Target, an mRNA interferase from Fusobacterium: MVERGDIIIINFDPIKRHEQVGKRPVLVISNEKFYKIFKLAVILPITNNTKDFPFHVLLDNRTNIKGAILCEYLKTVDLEERKYNKVEELPEDLLEEVLEKVSLIFQ

Starting design, an 83-residue minibinder: MSEERIKELRKILKKIVRIEESEGPDEEELAKYIAKLMKKYPEAARKIARKAAKFGDRVSPASIVAFIILELVQFALYEEEES

Folding the sequences together gives this model.
Amino acid sequence: MVERGDIIIINFDPIKRHEQVGKRPVLVISNEKFYKIFKLAVILPITNNTKDFPFHVLLDNRTNIKGAILCEYLKTVDLEERKYNKVEELPEDLLEEVLEKVSLIFQ
Amino acid sequence: MSEERIKELRKILKKIVRIEESEGPDEEELAKYIAKLMKKYPEAARKIARKAAKFGDRVSPASIVAFIILELVQFALYEEEES
């Protein structure tokens, strides 16, 4: 079960050579109903590379996962086929910032 | 939303994701399924297409497809309740 604001670890085991292999943290931005009905999620990657880009949101000390959320790299994933684990929830203020940046990218 | 509409939408969405995960995705096949998705919600699709056209090279094709899916499905799940 996932919902908007969940930080999860997705196992990107090699289905294809072009994908990054291994477990990666991501932020879920699709809602719970989307997941329940389709077993899909729209996610944003979280990376340790914290360059100063206008579409990145830095994580702070309120989360165990560290790094930056890349709001410009949306991806749809099939959570029926990929293994994942929920780790934590993004604080609401950071989630609002993320959603605002996604909206600005596609305004 | 009816069970029949959900089943059809799920098929389209799962197919899009499967095509994107393939090595060397067949772009023509992907475009067919994206068009199928957008045709089911033509008013929302026109709005989303205008937004997507503004970006040029700033986002990847996968990001554009994910945005389309996110916005159209949100429309389907919530805007149909007004009728």

The site combines hydrophobic target residues in helices (F34, I37, F38, I105, F106) with strand residues L40, V42 and K75 to D78, bordered by charges such as K33, E80 and R82. The binder meets it mainly through helices 1 and 4. All structures and binding outcomes here are computed, not measured. Each trial changes the best design so far, called the parent.

## Trial 1

With E to G at position 21, E to A at 23, K to E at 51 and E to Q at 81, predicted binding is far worse than the parent's. Binder positions 21 (helix 1) and 81 (helix 4) lose salt bridges to target R82 and K33, which may outweigh relief from nearby target acids.

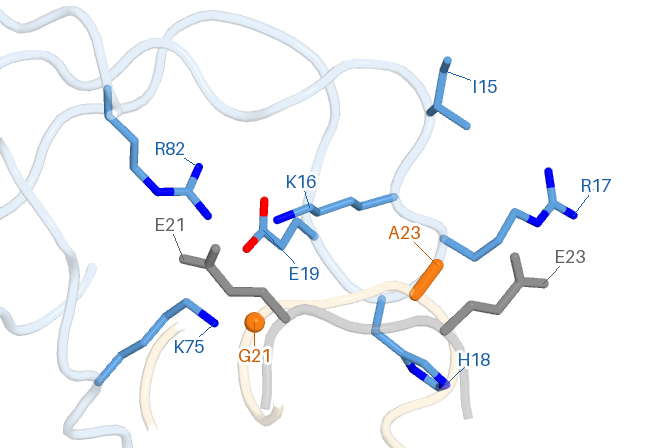
E to G at 21 and E to A at 23 near target R17, E19, K75 and R82, with old side chains gray, new ones orange and target residues blue. Throughout, dashed lines are the polar contacts of just the one model drawn; the description keeps to bonds found in a majority of the models.

## Trial 2

When I to V at position 6, L to Y at 13, K to Q at 54 and F to L at 55 are introduced, predicted affinity falls sharply. No reliable pose emerges. Tyrosine may be too bulky where the parent's L13, in helix 1, meets target F38 and L40.

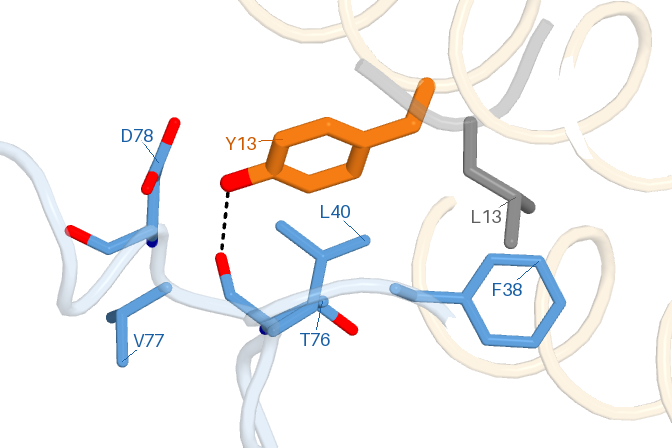
L to Y at 13, with target F38, L40 and T76.

## Trial 3

For I to Y at position 6, R to M at 10, F to S at 67 and L to I at 70, modelled binding drops steeply. The binder cannot be placed confidently. All four original residues make hydrophobic contacts, and methionine also lacks the group with which binder R10 hydrogen-bonds to the target's I37 backbone.

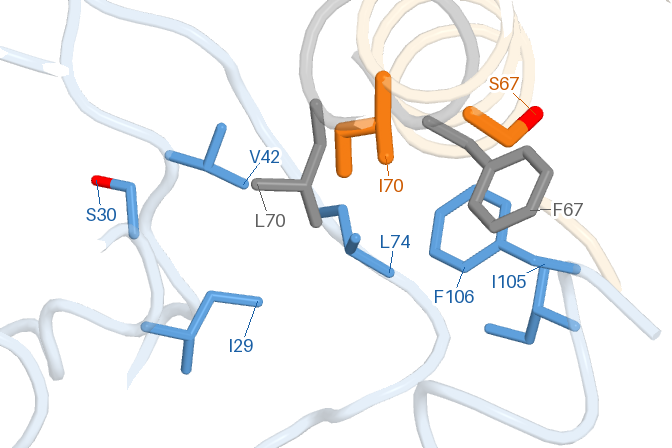
L to I at 70 and F to S at 67, with target I29, V42 and F106.

## Trial 4

Changing E to M at position 21, E to A at 23, I to M at 69 and L to A at 70 gives a much looser predicted binder. Its placement is uncertain. Methionine cannot bridge to target R82, and alanine probably underfills the space against target I29, S30 and V42.

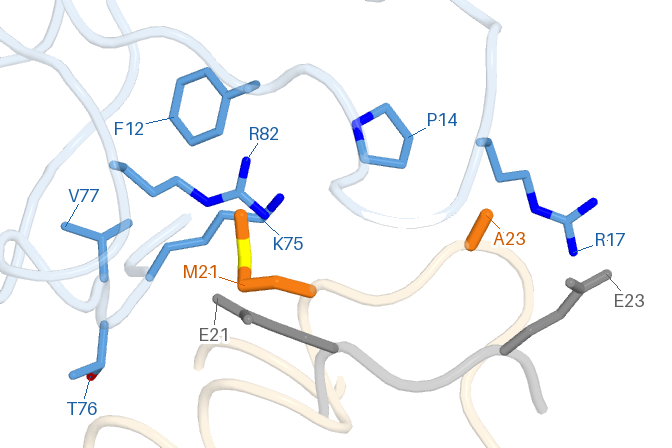
E to M at 21 and E to A at 23, with target R17, K75 and R82.

## Trial 5

With R to K at position 10, V to R at 59 and V to G at 73, the predicted interface is worse than the parent's. Binder K10 loses the hydrogen bond to target I37, loop residue 59 leaves target F106, and G73 only grazes target F34 and F38.

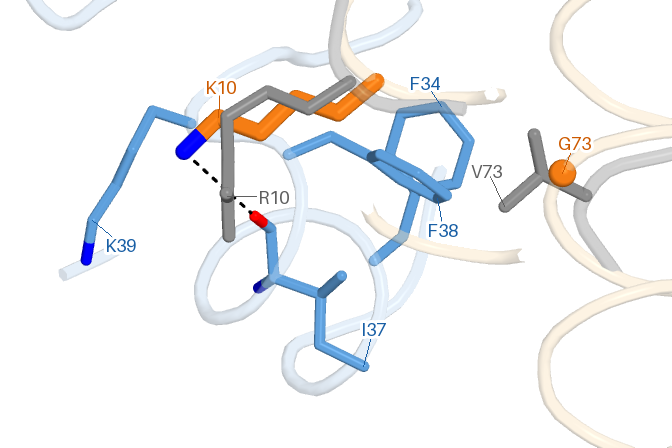
R to K at 10 and V to G at 73, with target F34, I37 and F38.

## Trial 6

When F to L at position 55 and Q to N at 74 are introduced, predicted affinity rises. In helix 3, L55 keeps the contacts with target I105 and F106, while binder N74 only brushes target N31. Leucine evidently suffices here, but the contacts do not explain the gain. Both changes carry forward.

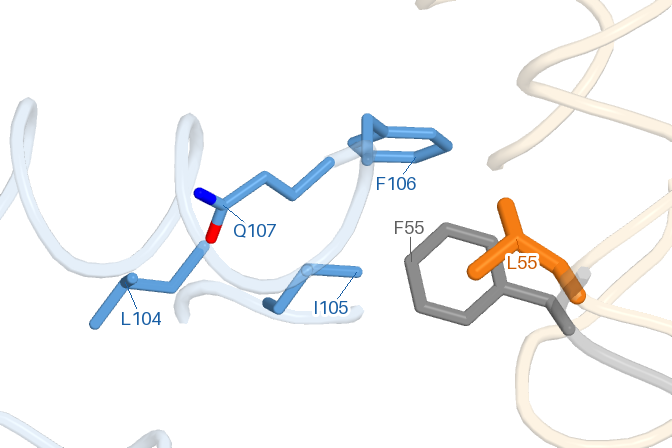
F to L at 55, with target I105 and F106.

## Trial 7

For L to I at position 9, E to D at 23, S to T at 63 and V to G at 73, modelled binding goes up. In helix 4, T63 retains hydrogen bonds to the backbone of target E72 and L74 and, with its extra methyl group, adds packing against target L74 and F106. Binder L77 gains target I37 and F38, perhaps using room left by G73. All four changes are kept, though none is tested alone.

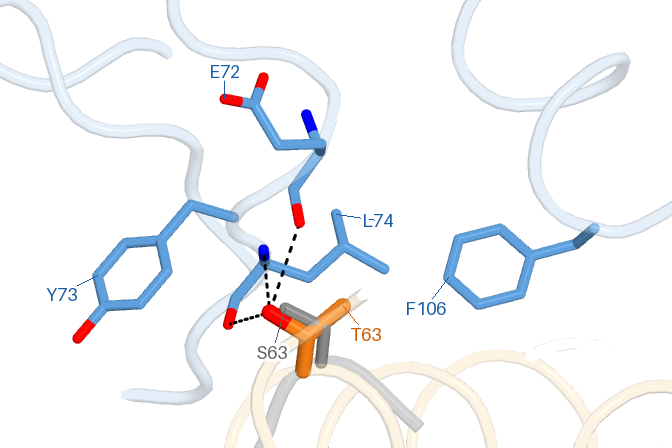
S to T at 63, with target E72, L74 and F106.

## Trial 8

Changing E to K at position 20, S to A at 60 and L to I at 77 yields a far looser predicted binder. In helix 4, I77 keeps its hydrophobic neighbours but loses a backbone hydrogen bond to target K33, possibly because its branched side chain sits differently. The other two positions have little target contact.

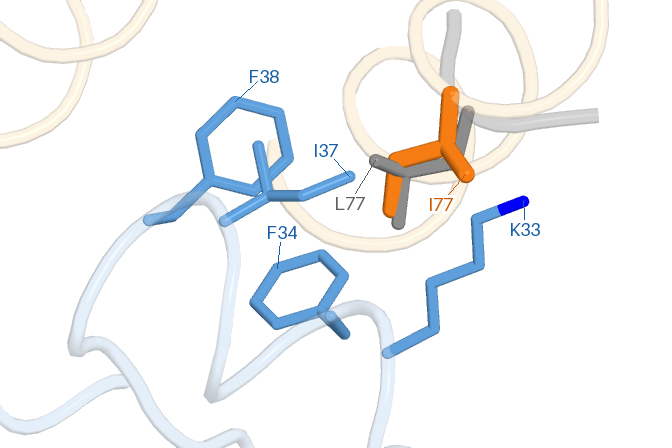
L to I at 77, with target K33, F34, I37 and F38.

## Trial 9

With I to V at position 6 and I to A at 69, expected binding is much worse than the parent's. Binder A69 still reaches target T76, but T63 loses its hold on target L74, suggesting that the smaller side chains let helix 4 shift.

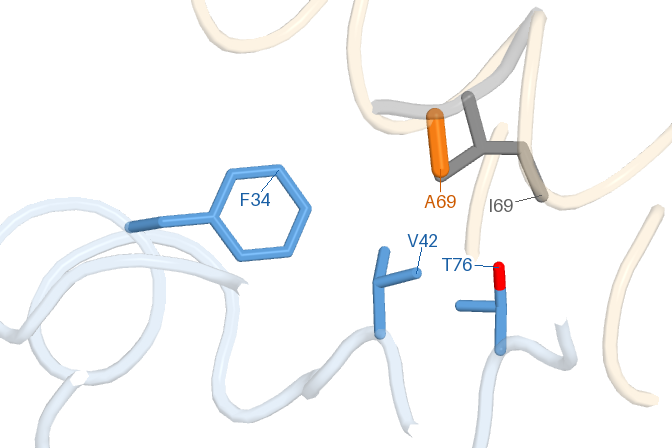
I to A at 69, with target F34, V42 and T76.

## Trial 10

When S to D at position 22, V to K at 59 and F to G at 67 are introduced, predicted affinity falls steeply. Without the ring, binder position 67 scarcely reaches target F106, and hydrogen bonds to target L74 and K33 disappear. Glycine may also loosen helix 4.

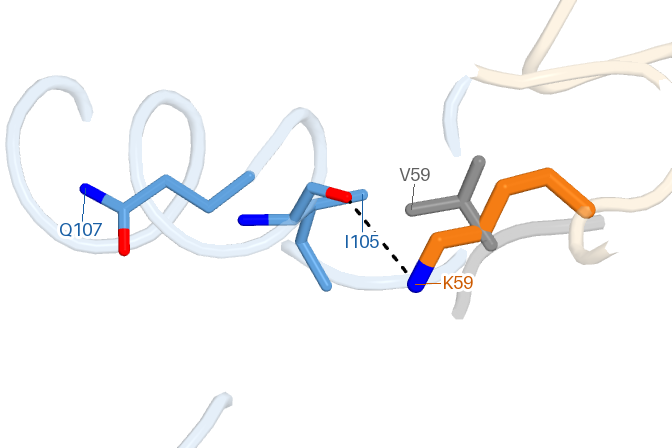
V to K at 59, with target I105 and Q107 and the old binder laid onto the new pose.

## Trial 11

For E to D at position 21, E to K at 43 and E to A at 82, modelled binding improves. The shorter acid, binder D21, pairs with target K75 as well as R82. This plausibly explains the gain, since the other two positions have no lasting target contact, although they alter overall charge. All three changes carry forward.

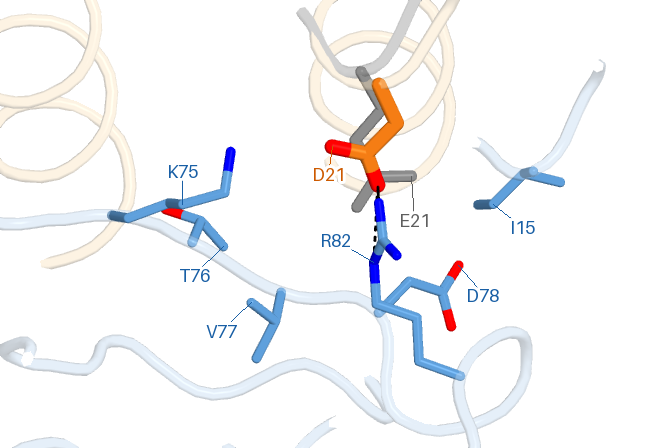
E to D at 21, with target K75 and R82.

## Trial 12

Changing R to K at position 50, A to S at 62 and I to A at 69 produces a much weaker predicted binder. Binder S62 gains a hydrogen bond to the target's L74 backbone, but A69 recedes from target T76, and the parent's salt bridge from D23 to target R17 is lost.

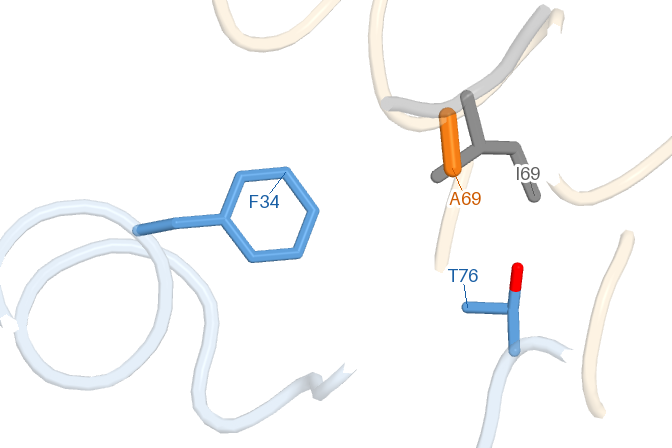
I to A at 69, with target F34 and T76.

## Trial 13

With K to I at position 14, D to E at 21 and S63's replacement T to Y at 63, the predicted interface is far poorer than the parent's. Binder position 14 loses salt bridges to target D78 and E80, and position 21 loses target K75. Binder Y63 touches more residues but forfeits both hydrogen bonds, so broader packing apparently cannot replace these polar contacts.

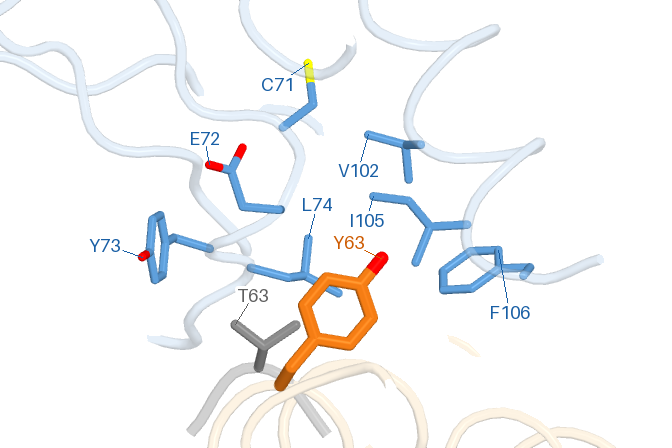
T to Y at 63, with target E72, Y73, L74 and F106.

## Trial 14

When K to Y at position 14, R to K at 18 and L to F at 77 are introduced, predicted affinity drops sharply. No dependable pose is found. Tyrosine removes the charge facing target D78 and E80, while phenylalanine may crowd target F34 and F38.

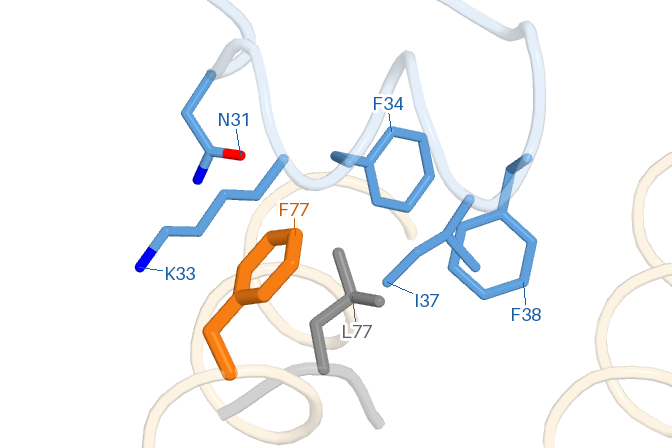
L to F at 77, with target K33, F34 and F38.

## Trial 15

For V to R at position 59 and L to I at 77, modelled binding goes down. Binder R59 remains marginal to the interface, and I77 again lacks the backbone hydrogen bond to target K33, consistent with a preference for leucine.

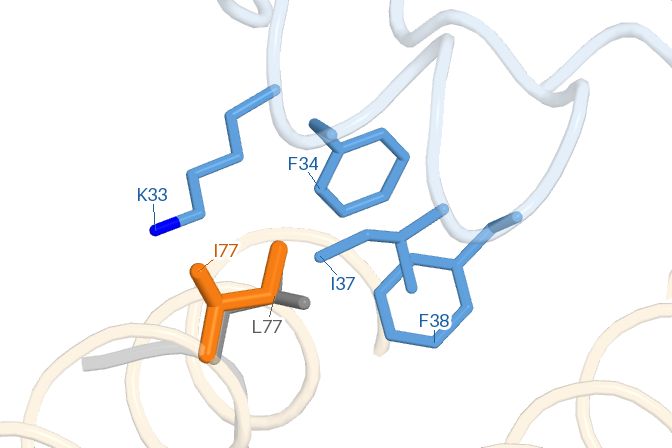
L to I at 77, with target K33, I37 and F38.

## Trial 16

Changing S to T at position 60, T to Q at 63, I to V at 69 and L to E at 70 gives a far looser predicted binder. Binder Q63 loses the hydrogen bond to target L74. Binder E70 abandons target S30, F34 and V42, a largely nonpolar patch probably unsuited to a charge.

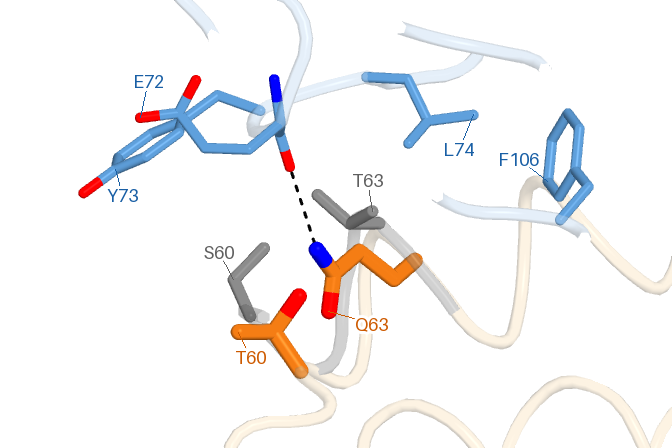
T to Q at 63 and S to T at 60, with target E72, Y73 and L74.

## Trial 17

With S to T at position 22, D to G at 23 and T to Q at 63, expected binding is far below the parent's. Binder loop residue 23 loses its salt bridge to target R17. Binder Q63, perhaps too long, again hydrogen-bonds to target E72 but not L74.

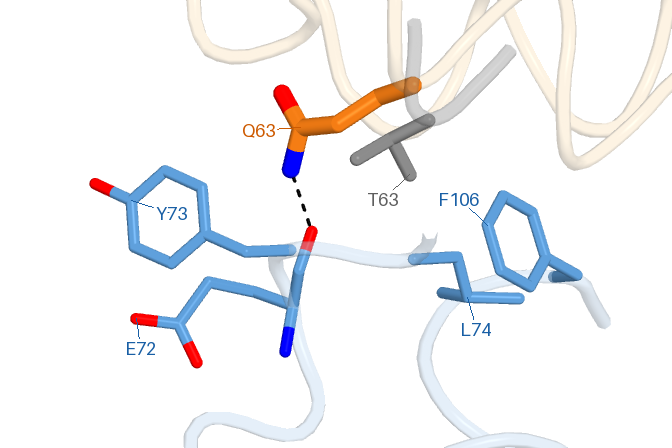
T to Q at 63, with target E72, Y73 and L74.

## Trial 18

When L to F at position 55 and A to V at 66 are introduced, predicted affinity falls markedly. Binder F55 loses target I105. In helix 4, V66 adds target V42, but its bulk may displace the binder, as contacts with target I37 and R17 vanish.

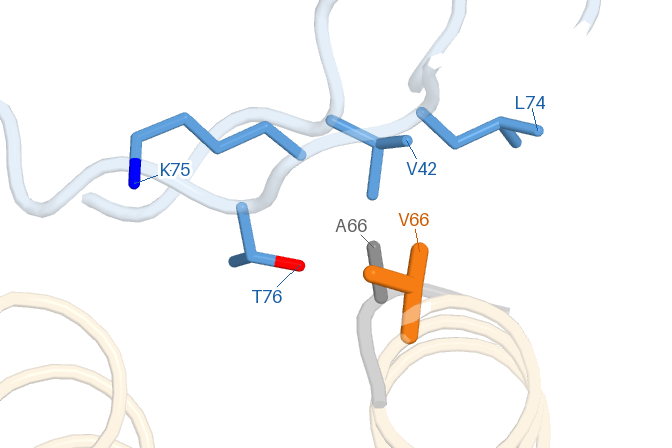
A to V at 66, with target V42, L74 and K75.

## Trial 19

For R to K at position 10 and A to S at 62, modelled binding drops steeply. Binder K10 keeps its hydrogen bond this time and S62 adds one, yet binder I6 and I9 lose target I37 and F38. These losses only partly explain so large a decline.

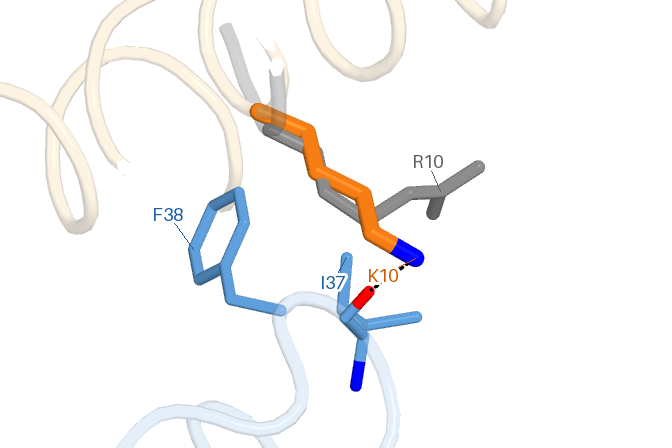
R to K at 10, with target I37 and F38.

## What the target favors

The best design combines the changes of trials 6, 7 and 11. It has a confidently modelled interface and is predicted to bind far better than the start.

Final design: MSEERIKEIRKILKKIVRIEDSDGPDEEELAKYIAKLMKKYPKAARKIARKAAKLGDRVSPATIVAFIILELGNFALYEEEAS

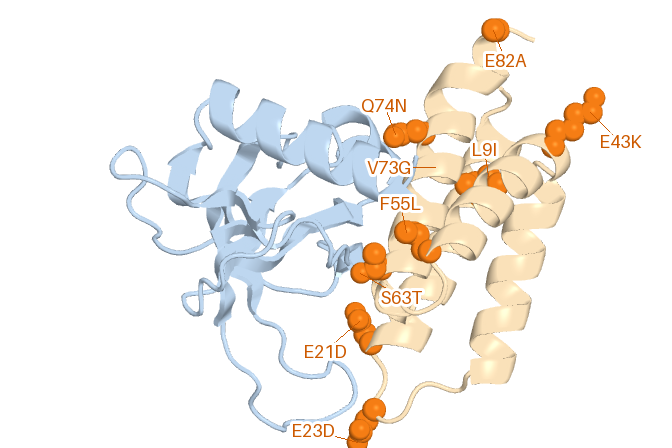
The final complex, with the target pale blue, the binder pale orange and side chains that differ from the start as orange spheres.

Because changes came in groups, individual preferences remain inferences. The predictions favor aliphatic residues at binder positions 6, 9, 13, 69, 70 and 77, covering target F34, I37, F38, L40, V42 and T76, with L55 and F67 against target F106. They favor threonine at 63 and arginine at 10 for hydrogen bonds to the target backbone, and alanine at 66.

Around this core, they favor complementary charges: binder K14 for target D78 and E80, D21 for K75 and R82, D23 for R17, and E81 for K33. They disfavor removing these charges, lengthening 63, enlarging 62 or 66, shrinking 67 or 69, placing a positive charge at 59, and replacing leucine at 70 or 77.